Editing a minibinder against 5-formyltetrahydrofolate cyclo-ligase

The target is 5-formyltetrahydrofolate cyclo-ligase from Rhodospirillaceae.

Target sequence: MAVPTQSPLPSGETSGGQSGGGGKTDLRREARALRRAAHSRSDGAAAGILRNFVEGVPWRSRAVIAGYWPISDEVDVRPLLDALAEQGCLLALPEVERRQQPLIFRRWSPGAPLEAGIHGTFHPLRESPSLRPDLVLVPLLAFDRRGGRLGYGGGYYDRTMAALRSEKEILTVGIAYAAQEMSELPTEPHDQRLDWIVTEDWALEALS

Starting binder: MDKVELYEFLAKQELNALKYYAKDEKEYKRLKRKAEREVKEERKKNKDPKIELKIAIKIVKKILRELRKEQ

Here is the predicted structure of the unmutated complex.
């Protein structure tokens, strides 16, 4: 069983003693521990998230849906992806093609081959065409009711959502265990908010 | 999709998710087939439009408990 490890925050925060500094590094450490614990107790969470998504989120058949391939303690969205494909949605999965750039979403169908990528991820074969999604499933370490999220520190989803939103209307949906909720996450001016959050307990349109 | 179709779809997806809990394809199909029969039997007894989904959730939870190594 692989130990789920995520890259630490990019360097550039305070150095030296590190004691008591806090900030996002400490918050990510706490959030990772909470997600790990939720994952270990998650019997049925993937199915609950599927039900709450399908019932509550305004998705459409035949929409282009960007999912993610679950790694580490992330919610397993594969049951949801199977269900959306059955309803005629076109699926895509993300590839980090270039560092510090938006993700490329490549066409993928359940059962199609994947290649290993950076950060322990998996993505469709490079010859698979890119798609522009209508709806993006977003993995995260923590969320709040306003659609704030704590990501892994690489900024890929923030850059990606900003780029997509500059070109078209999209729906972003954070996928998480309920225990990953935190009150009022710190935000920065360029952070992109989620439109919806779905957990095994509920689906919620974020407060704007 | 109307509400009846939605609940039937969700019930189907609840059982399909067993594929990610079963150890292999044969166990998955066996568990799914058994669960489908139980859902069908309970549907005959109850006209609640959500009955298939409610029973599918209950059955899957029971199956997951039985699959745990602790039992």
């Amino acid at each position: 069983m692989a130990v789920p490890t995520q890259s630490p925050l990019p360097s550039g925060e305070t150095s030296g003693g590190q004691s008591g500094g806090g900030g996002k590094t400490d918050l990510r450490r706490e959030a990772r521990a909470l997600r790990r614990a939720a994952h270990s107790r998650s019997d049925g969470a993937a199915a609950g998230i599927l039900r709450n998504f399908v019932e509550g989120v305004p998705w459409r058949s035949r929409a282009v849906i960007a999912g993610y391939w679950p790694i580490s303690d992330e919610v397993d969205v594969r049951p949801l992806l199977d269900a959306l494909a059955e309803q005629g949605c076109l699926l895509a999965l993300p590839e980090v093609e270039r560092r510090q750039q938006p993700l490329i979403f490549r066409r993928w169908s359940p059962g199609a081959p994947l290649e290993a990528g950076i950060h322990g991820t998996f993505h469709p074969l490079r010859e698979s065409p890119s798609l522009r999604p209508d709806l993006v499933l977003v993995p995260l370490l923590a969320f709040d009711r306003r659609g704030g999220r704590l990501g892994y520190g690489g900024g890929y989803y923030d850059r990606t959502m900003a780029a997509l939103r500059s070109e078209k209307e999209i729906l972003t949906v954070g996928i998480a265990y309920a225990a990953q909720e935190m009150s009022e996450l710190p935000t920065e001016p360029h952070d992109q908010r989620l439109d919806w959050i779905v957990t095994e307990d509920w689906a919620l349109e974020a407060l704007s | 999709m109307d509400k009846v179709e939605l609940y039937e779809f969700l019930a189907k997806q609840e059982l399909n998710a067993l594929k990610y809990y079963a150890k292999d394809e044969k166990e998955y199909k066996r568990l799914k087939r058994k669960a489908e029969r139980e859902v069908k039997e309970e549907r005959k007894k109850n006209k609640d439009p959500k009955i298939e989904l409610k029973i599918a959730i209950k059955i899957v939870k029971k199956i997951l408990r039985e699959l745990r190594k602790e039992q």

Every structure and outcome here is a computed prediction about the interface, and none is a measurement.

Step 1. We give the starting binder, our first incumbent, the edits M1Y, Y7G, L10E and K19R, and the modelled interface deteriorates sharply. In the incumbent's first helix, L10 rests against target V54 and K19 forms a salt bridge with target D82, while Y7 and the terminal M1 only graze the target. The variant cannot be placed reliably. A charge beside valine and a helix-loosening glycine are both plausible causes.

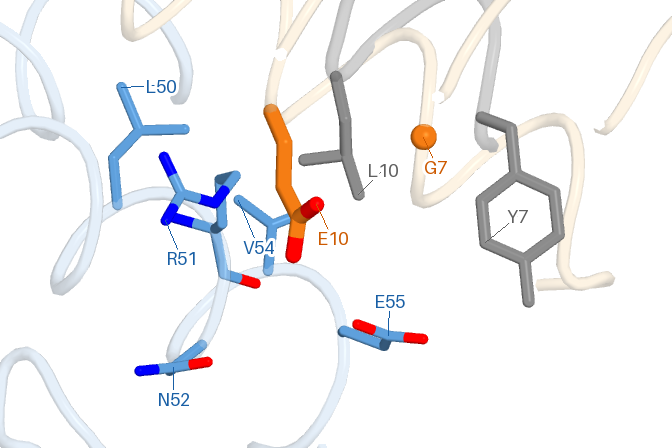
Binder edits L10E and Y7G on the incumbent's pose near target V54 and E55, with old side chains gray, new ones orange and target residues blue. Throughout, dashed lines are the polar contacts of just the one model drawn; the text counts only contacts that most of the models share.

Step 2. With V4A, Q13V and K19R, the modelled interface again deteriorates badly. V4 has no lasting contact, but Q13, in the first helix, lies against target L50 and A83 and hydrogen-bonds to target E86. Valine cannot make that bond, while arginine at 19 keeps the charge with a different shape. No trustworthy pose emerges to tell us which matters.

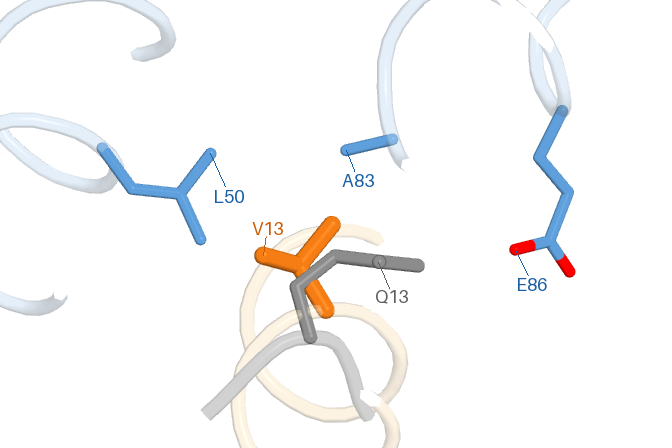
Binder edit Q13V beside target L50, A83 and E86.

Step 3. Next come F9L, L10Y, K12N and E14Y, and the modelled interface suffers a large deterioration. The incumbent's F9 covers target V54, A83 and Q87, and its K12 and E14 pair with target E86 and R51. Removing those charges while reshaping the hydrophobic face may be too much at once, though the variant's placement is too uncertain to say.

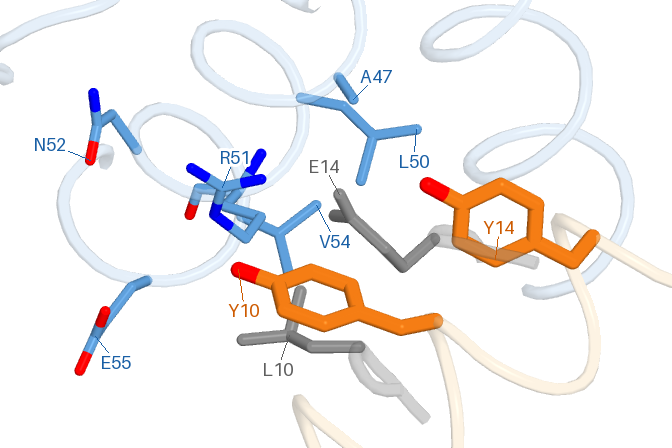
Binder edits L10Y and E14Y on the incumbent's pose near target L50, R51 and V54.

Step 4. We try F9H, Q13V, E14A and R68K, and the modelled interface is essentially unchanged. H9 hydrogen-bonds to target E86, V13 keeps the contact with target L50 and A83, and A14 gives up the bridge to target R51. In the third helix, K68 retains arginine's bridge to target D43 and adds a hydrogen bond to the backbone of target S40. Elsewhere, binder Y7 and Y21 gain hydrogen bonds to target E55 and D76, while binder K12 loses its bridge and L64 leaves target D43. Gains and losses seem to cancel, so the incumbent stays. Notice that valine at 13 can be tolerated.

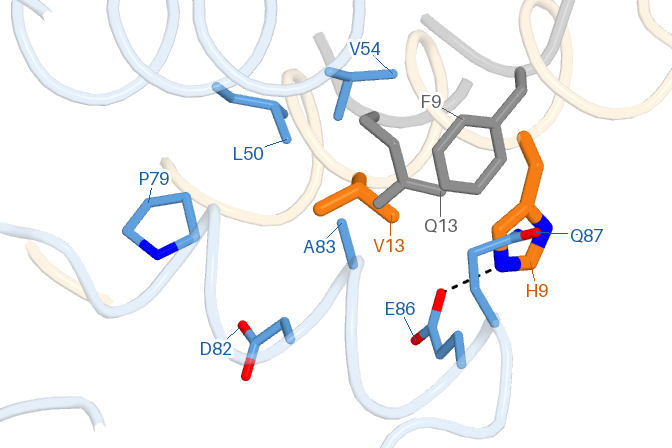
Binder edits Q13V and F9H among target L50, A83, E86 and Q87.

Step 5. Under F9M, L10I, Y20K and I57D, the modelled interface deteriorates steeply, and the pose is undetermined. Y20, late in the first helix, had lain against target R78, P79 and D82, hydrogen-bonding to the last. Lysine could pair with an aspartate but offers no flat ring. I57, in the third helix, had leaned on target R51, a nonpolar role that aspartate probably fills poorly.

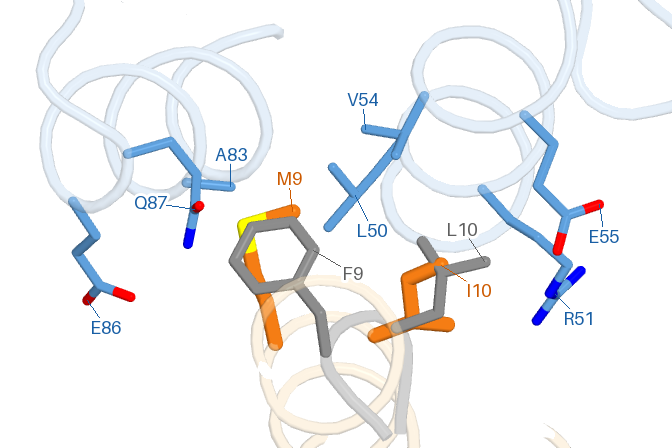
Binder edits F9M and L10I near target V54, A83 and Q87.

Step 6. The edits are Y7A, Y20F, Y21S and L64F, and the modelled interface deteriorates heavily. Phenylalanine at 20 lacks the hydroxyl for target D82. Y7 and Y21, both light contacts, lose their rings, and L64 grows bulkier beside target D43. Losing the tyrosines' polar tips may matter, but we have no dependable pose to check.

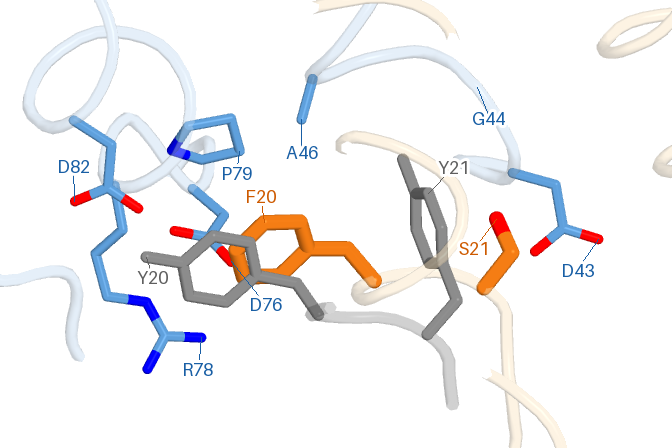
Binder edits Y20F and Y21S near target D76, R78, P79 and D82.

Step 7. L10Y, Y21M and R68D bring a large deterioration of the modelled interface. The variant finds no settled position. Still, R68D turns the salt-bridge partner of target D43 into a like charge, so repulsion is a reasonable suspect. Tyrosine at 10 may also fit less well than leucine against target V54.

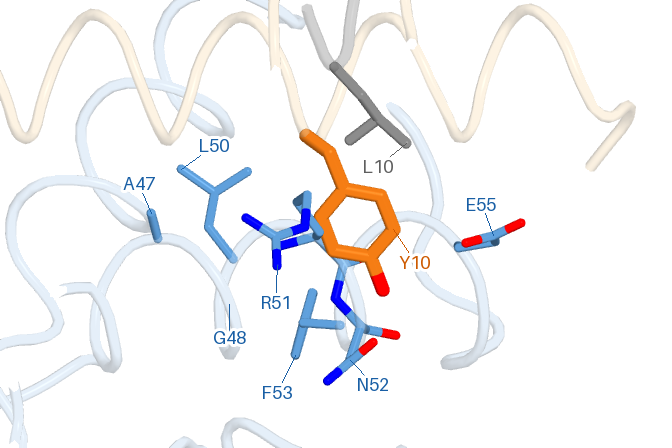
Binder edit L10Y on the incumbent's pose near target L50, R51 and E55.

Step 8. Now we make L6F, F9Y, K19M and Y20F. The modelled interface deteriorates severely, leaving no credible pose. Positions 6 and 9 become larger near target V54. Meanwhile K19M and Y20F remove both the charge and the hydroxyl that engage target D82, which could leave that carboxylate poorly satisfied.

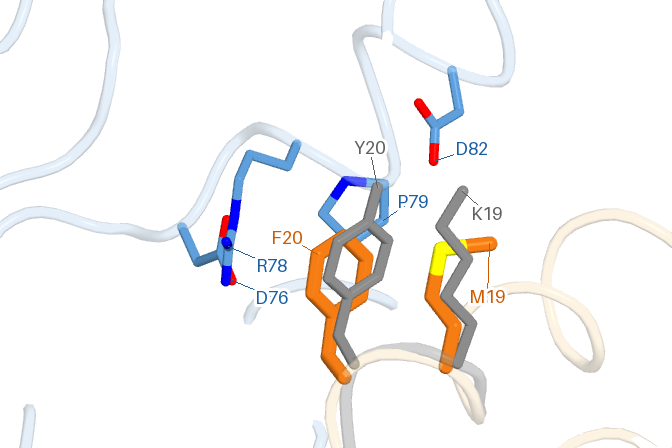
Binder edits Y20F and K19M on the incumbent's pose near target R78, P79 and D82.

Step 9. After F9Y, K12H and E14W, the modelled interface deteriorates greatly. The binder now sits in a different pose. Y9 hydrogen-bonds to the backbone of target S183 and touches target P186, with H12 just brushing S183. W14 hydrogen-bonds to target E30 and lies against target A33 and L34. These contacts apparently do not repay the old ones, including the bridges to target E86 and R51.

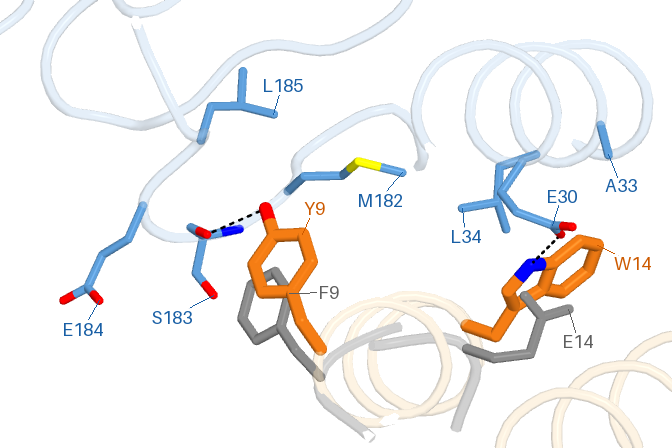
Binder edits F9Y and E14W near target E30, L34 and S183, with the old binder laid onto the new pose.

Step 10. We test K12R, Q13F and E14K, and the deterioration of the modelled interface is large. Arginine preserves the charge facing target E86, but lysine at 14 puts a positive charge where glutamate paired with target R51. Phenylalanine may also crowd target L50 and A83. Both explanations are tentative, since the variant has no reliable placement.

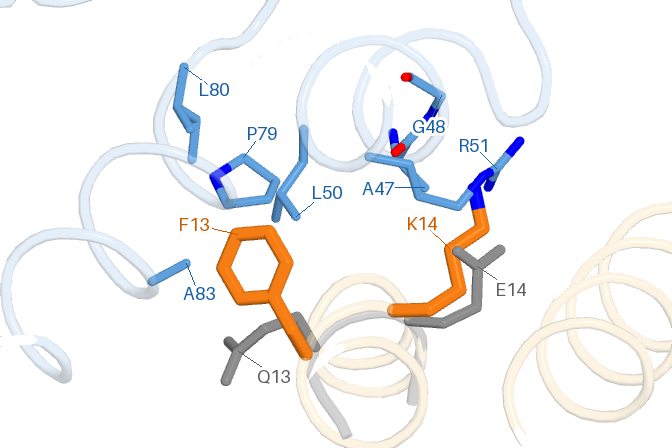
Binder edits Q13F and E14K on the incumbent's pose near target L50, R51 and A83.

Step 11. With K12L, Q13N, K19P and L64R, the modelled interface deteriorates drastically, and the binder's position is unresolved. The lysines that paired with target E86 and D82 are gone, and asparagine shortens the reach of position 13. Proline probably also distorts the first helix, which could outweigh any attraction between R64 and target D43.

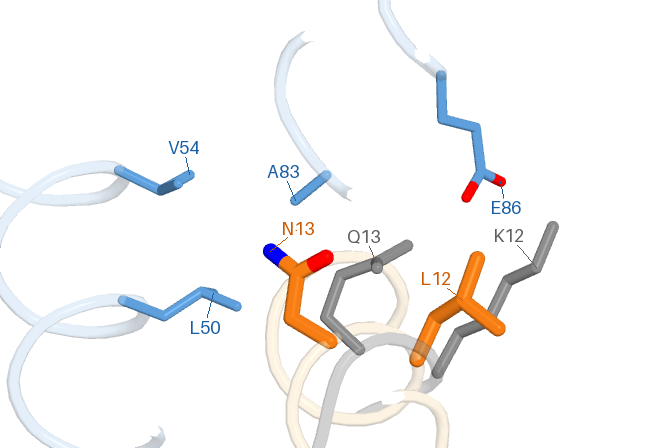
Binder edits Q13N and K12L on the incumbent's pose near target L50, A83 and E86.

Step 12. We make Q13M, E14T, E25K and K61A, and the modelled interface improves greatly. M13 trades glutamine's hydrogen bond and its contact with target L50 for packing along target D82, A83 and E86, a surface that may suit a flexible, nonpolar chain. T14 drops the bridge to target R51 and only skims target A47 and L50. K25, in the second helix, makes no lasting contact, and A61, in the third, grazes target D43 and G44. Binder L10 now reaches target L50, although F9 leaves target V54. As in step 4, binder Y7 and Y21 hydrogen-bond to target E55 and D76. Both variants have a small residue at 14, which perhaps lets the helix settle differently, but no edit is isolated. All four carry forward in the new incumbent.

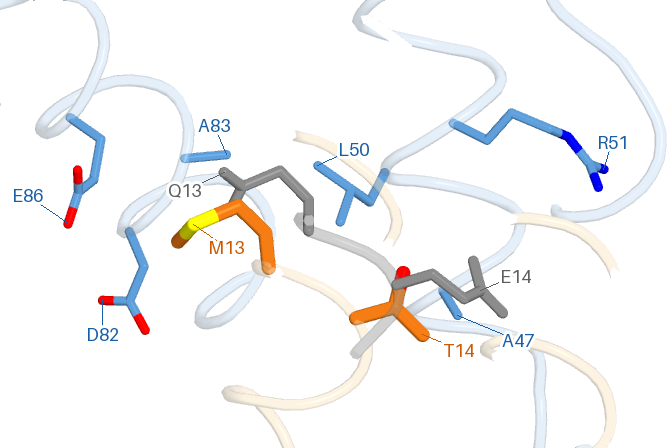
Binder edits Q13M and E14T among target L50, R51, D82, A83 and E86.

Step 13. On this incumbent, M1I, F9M and Y20K make the modelled interface deteriorate sharply. M1 had scarcely met the target, whereas F9 lay across target A83, E86 and Q87, and Y20 against target R78 and D82. As in step 5, flexible chains replace both rings and no firm pose results, suggesting that at least one ring matters.

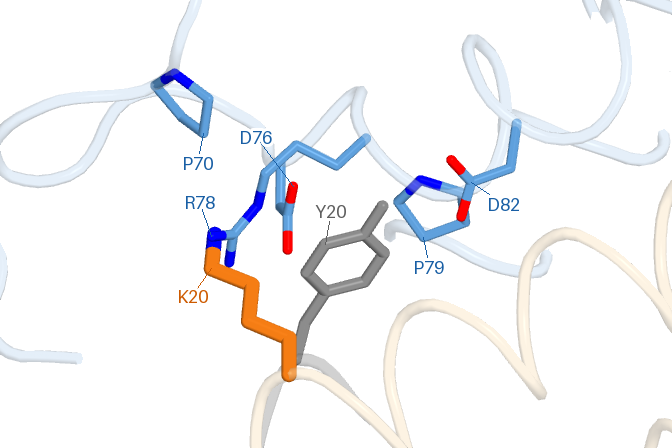
Binder edit Y20K on the incumbent's pose near target R78, P79 and D82.

Step 14. For F9R, Y20R and K23D, the modelled interface shows a large deterioration. K23 sits in a loop without steady target contact. The arginines might have paired with target E86 and D82, yet the variant cannot be positioned with confidence. Complementary charge seems a poor substitute for the rings, and R20 might also repel target R78.

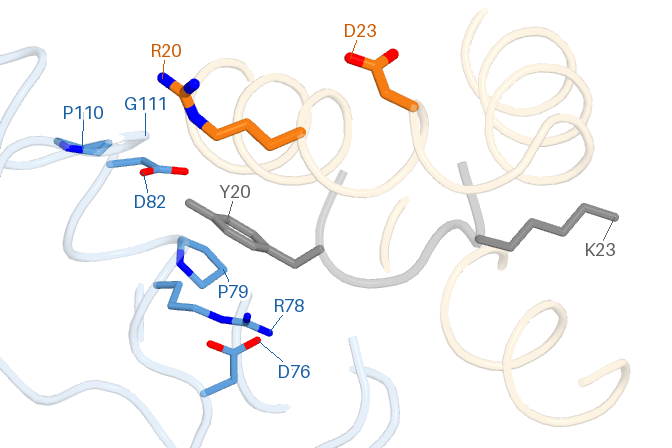
Binder edits Y20R and K23D on the incumbent's pose near target R78, D82 and P110.

Step 15. We introduce L10Y, Y20F and L53Q, and the modelled interface deteriorates substantially. Y10 keeps leucine's contacts with target L50, R51 and V54 and adds a hydrogen bond to target E55, while binder Y7 loses its own. In the third helix, Q53 swaps packing against target R51 for hydrogen bonds to R51 and the backbone of target A47. Binder R65 gains a bridge to target D43, but I57 and L64 lose their packing. F20 still touches target R78 but lets go of D82. The new polar contacts apparently cannot make up for these losses.

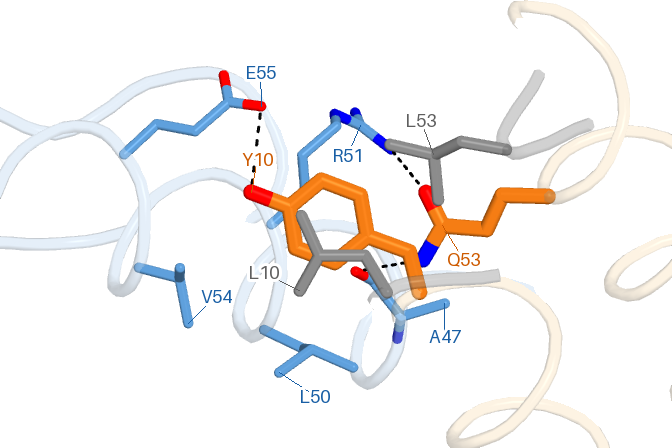
Binder edits L10Y and L53Q beside target A47, R51, V54 and E55.

Step 16. Given K12Y, Y20R and I57V, the modelled interface deteriorates badly, and the pose is unclear. The edits remove the charge facing target E86, replace the tyrosine at target D82 and shorten the side chain resting on target A47 and R51. Y20 is a recurring suspect, though it never changes alone.

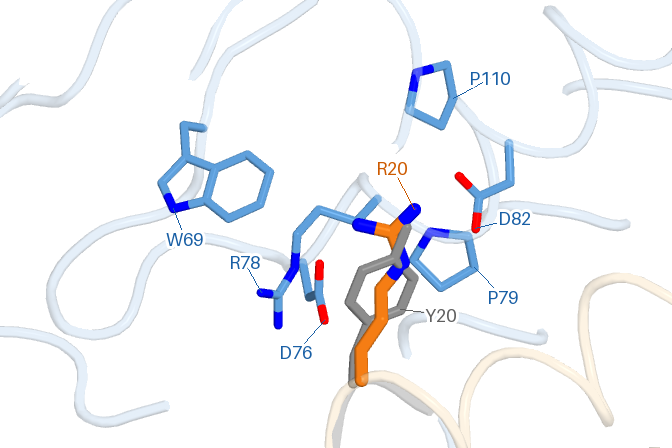
Binder edit Y20R on the incumbent's pose near target R78, P79 and D82.

Step 17. With A11I, E38M and R68K, the modelled interface improves. Positions 11 and 38, in the first and second helices, make no steady target contact before or after. K68 keeps the bridge to target D43, now also lies against it, and hydrogen-bonds to the backbone of target S40, while binder L10 slips off target R51. Lysine may simply fit this spot better. However, it made the same hydrogen bond in step 4 without a net gain, and the other edits could act through the binder's fold. All three are kept.

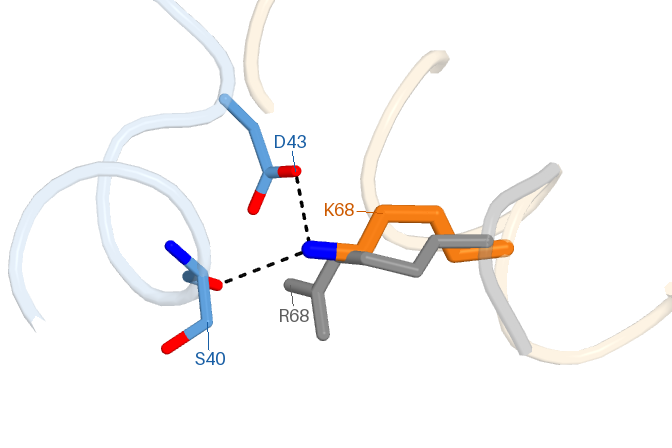
Binder edit R68K beside target S40 and D43.

That last incumbent is the best design overall. It carries A11I, Q13M, E14T, E25K, E38M, K61A and R68K, and its confidently modelled interface is greatly improved over the start.

Final binder: MDKVELYEFLIKMTLNALKYYAKDKKEYKRLKRKAERMVKEERKKNKDPKIELKIAIKIVAKILRELKKEQ

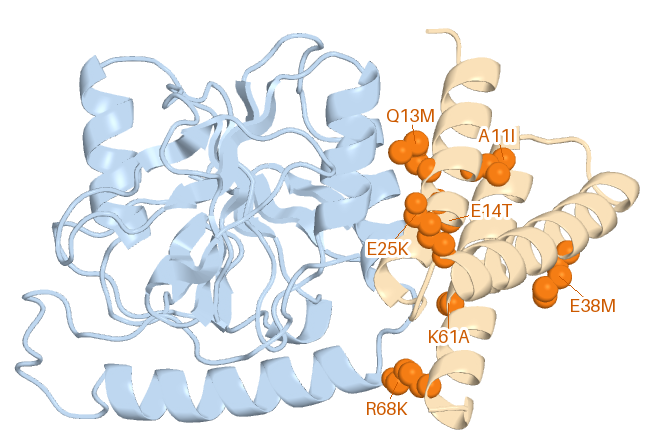
The whole final complex, with the target pale blue, the binder pale orange and side chains that differ from the start as orange spheres.

So what does this target want? Remembering that the edits always come in groups, the predictions favor a first helix with a nonpolar middle: F9 and M13 over target A83 and E86, L10 against target L50 and V54, and A17 against target P79. Around that, they favor partners for the target's acidic residues. Binder K12 and K19 pair with target E86 and D82, and the hydroxyls of binder Y7, Y20 and Y21 reach target E55, D82 and D76. Position 14 does best with a small side chain, even without its salt bridge.

In the third helix, the predictions favor aliphatic L53 and I57 against target R51, with L64 and R65 beside target D43 and a positive residue at 68, lysine in the best design. They argue against replacing L10, K19 or Y20, since every variant that does so deteriorates greatly. They also disfavor a bulky or positive residue at 14, an acid at 68, and glycine or proline within the first helix.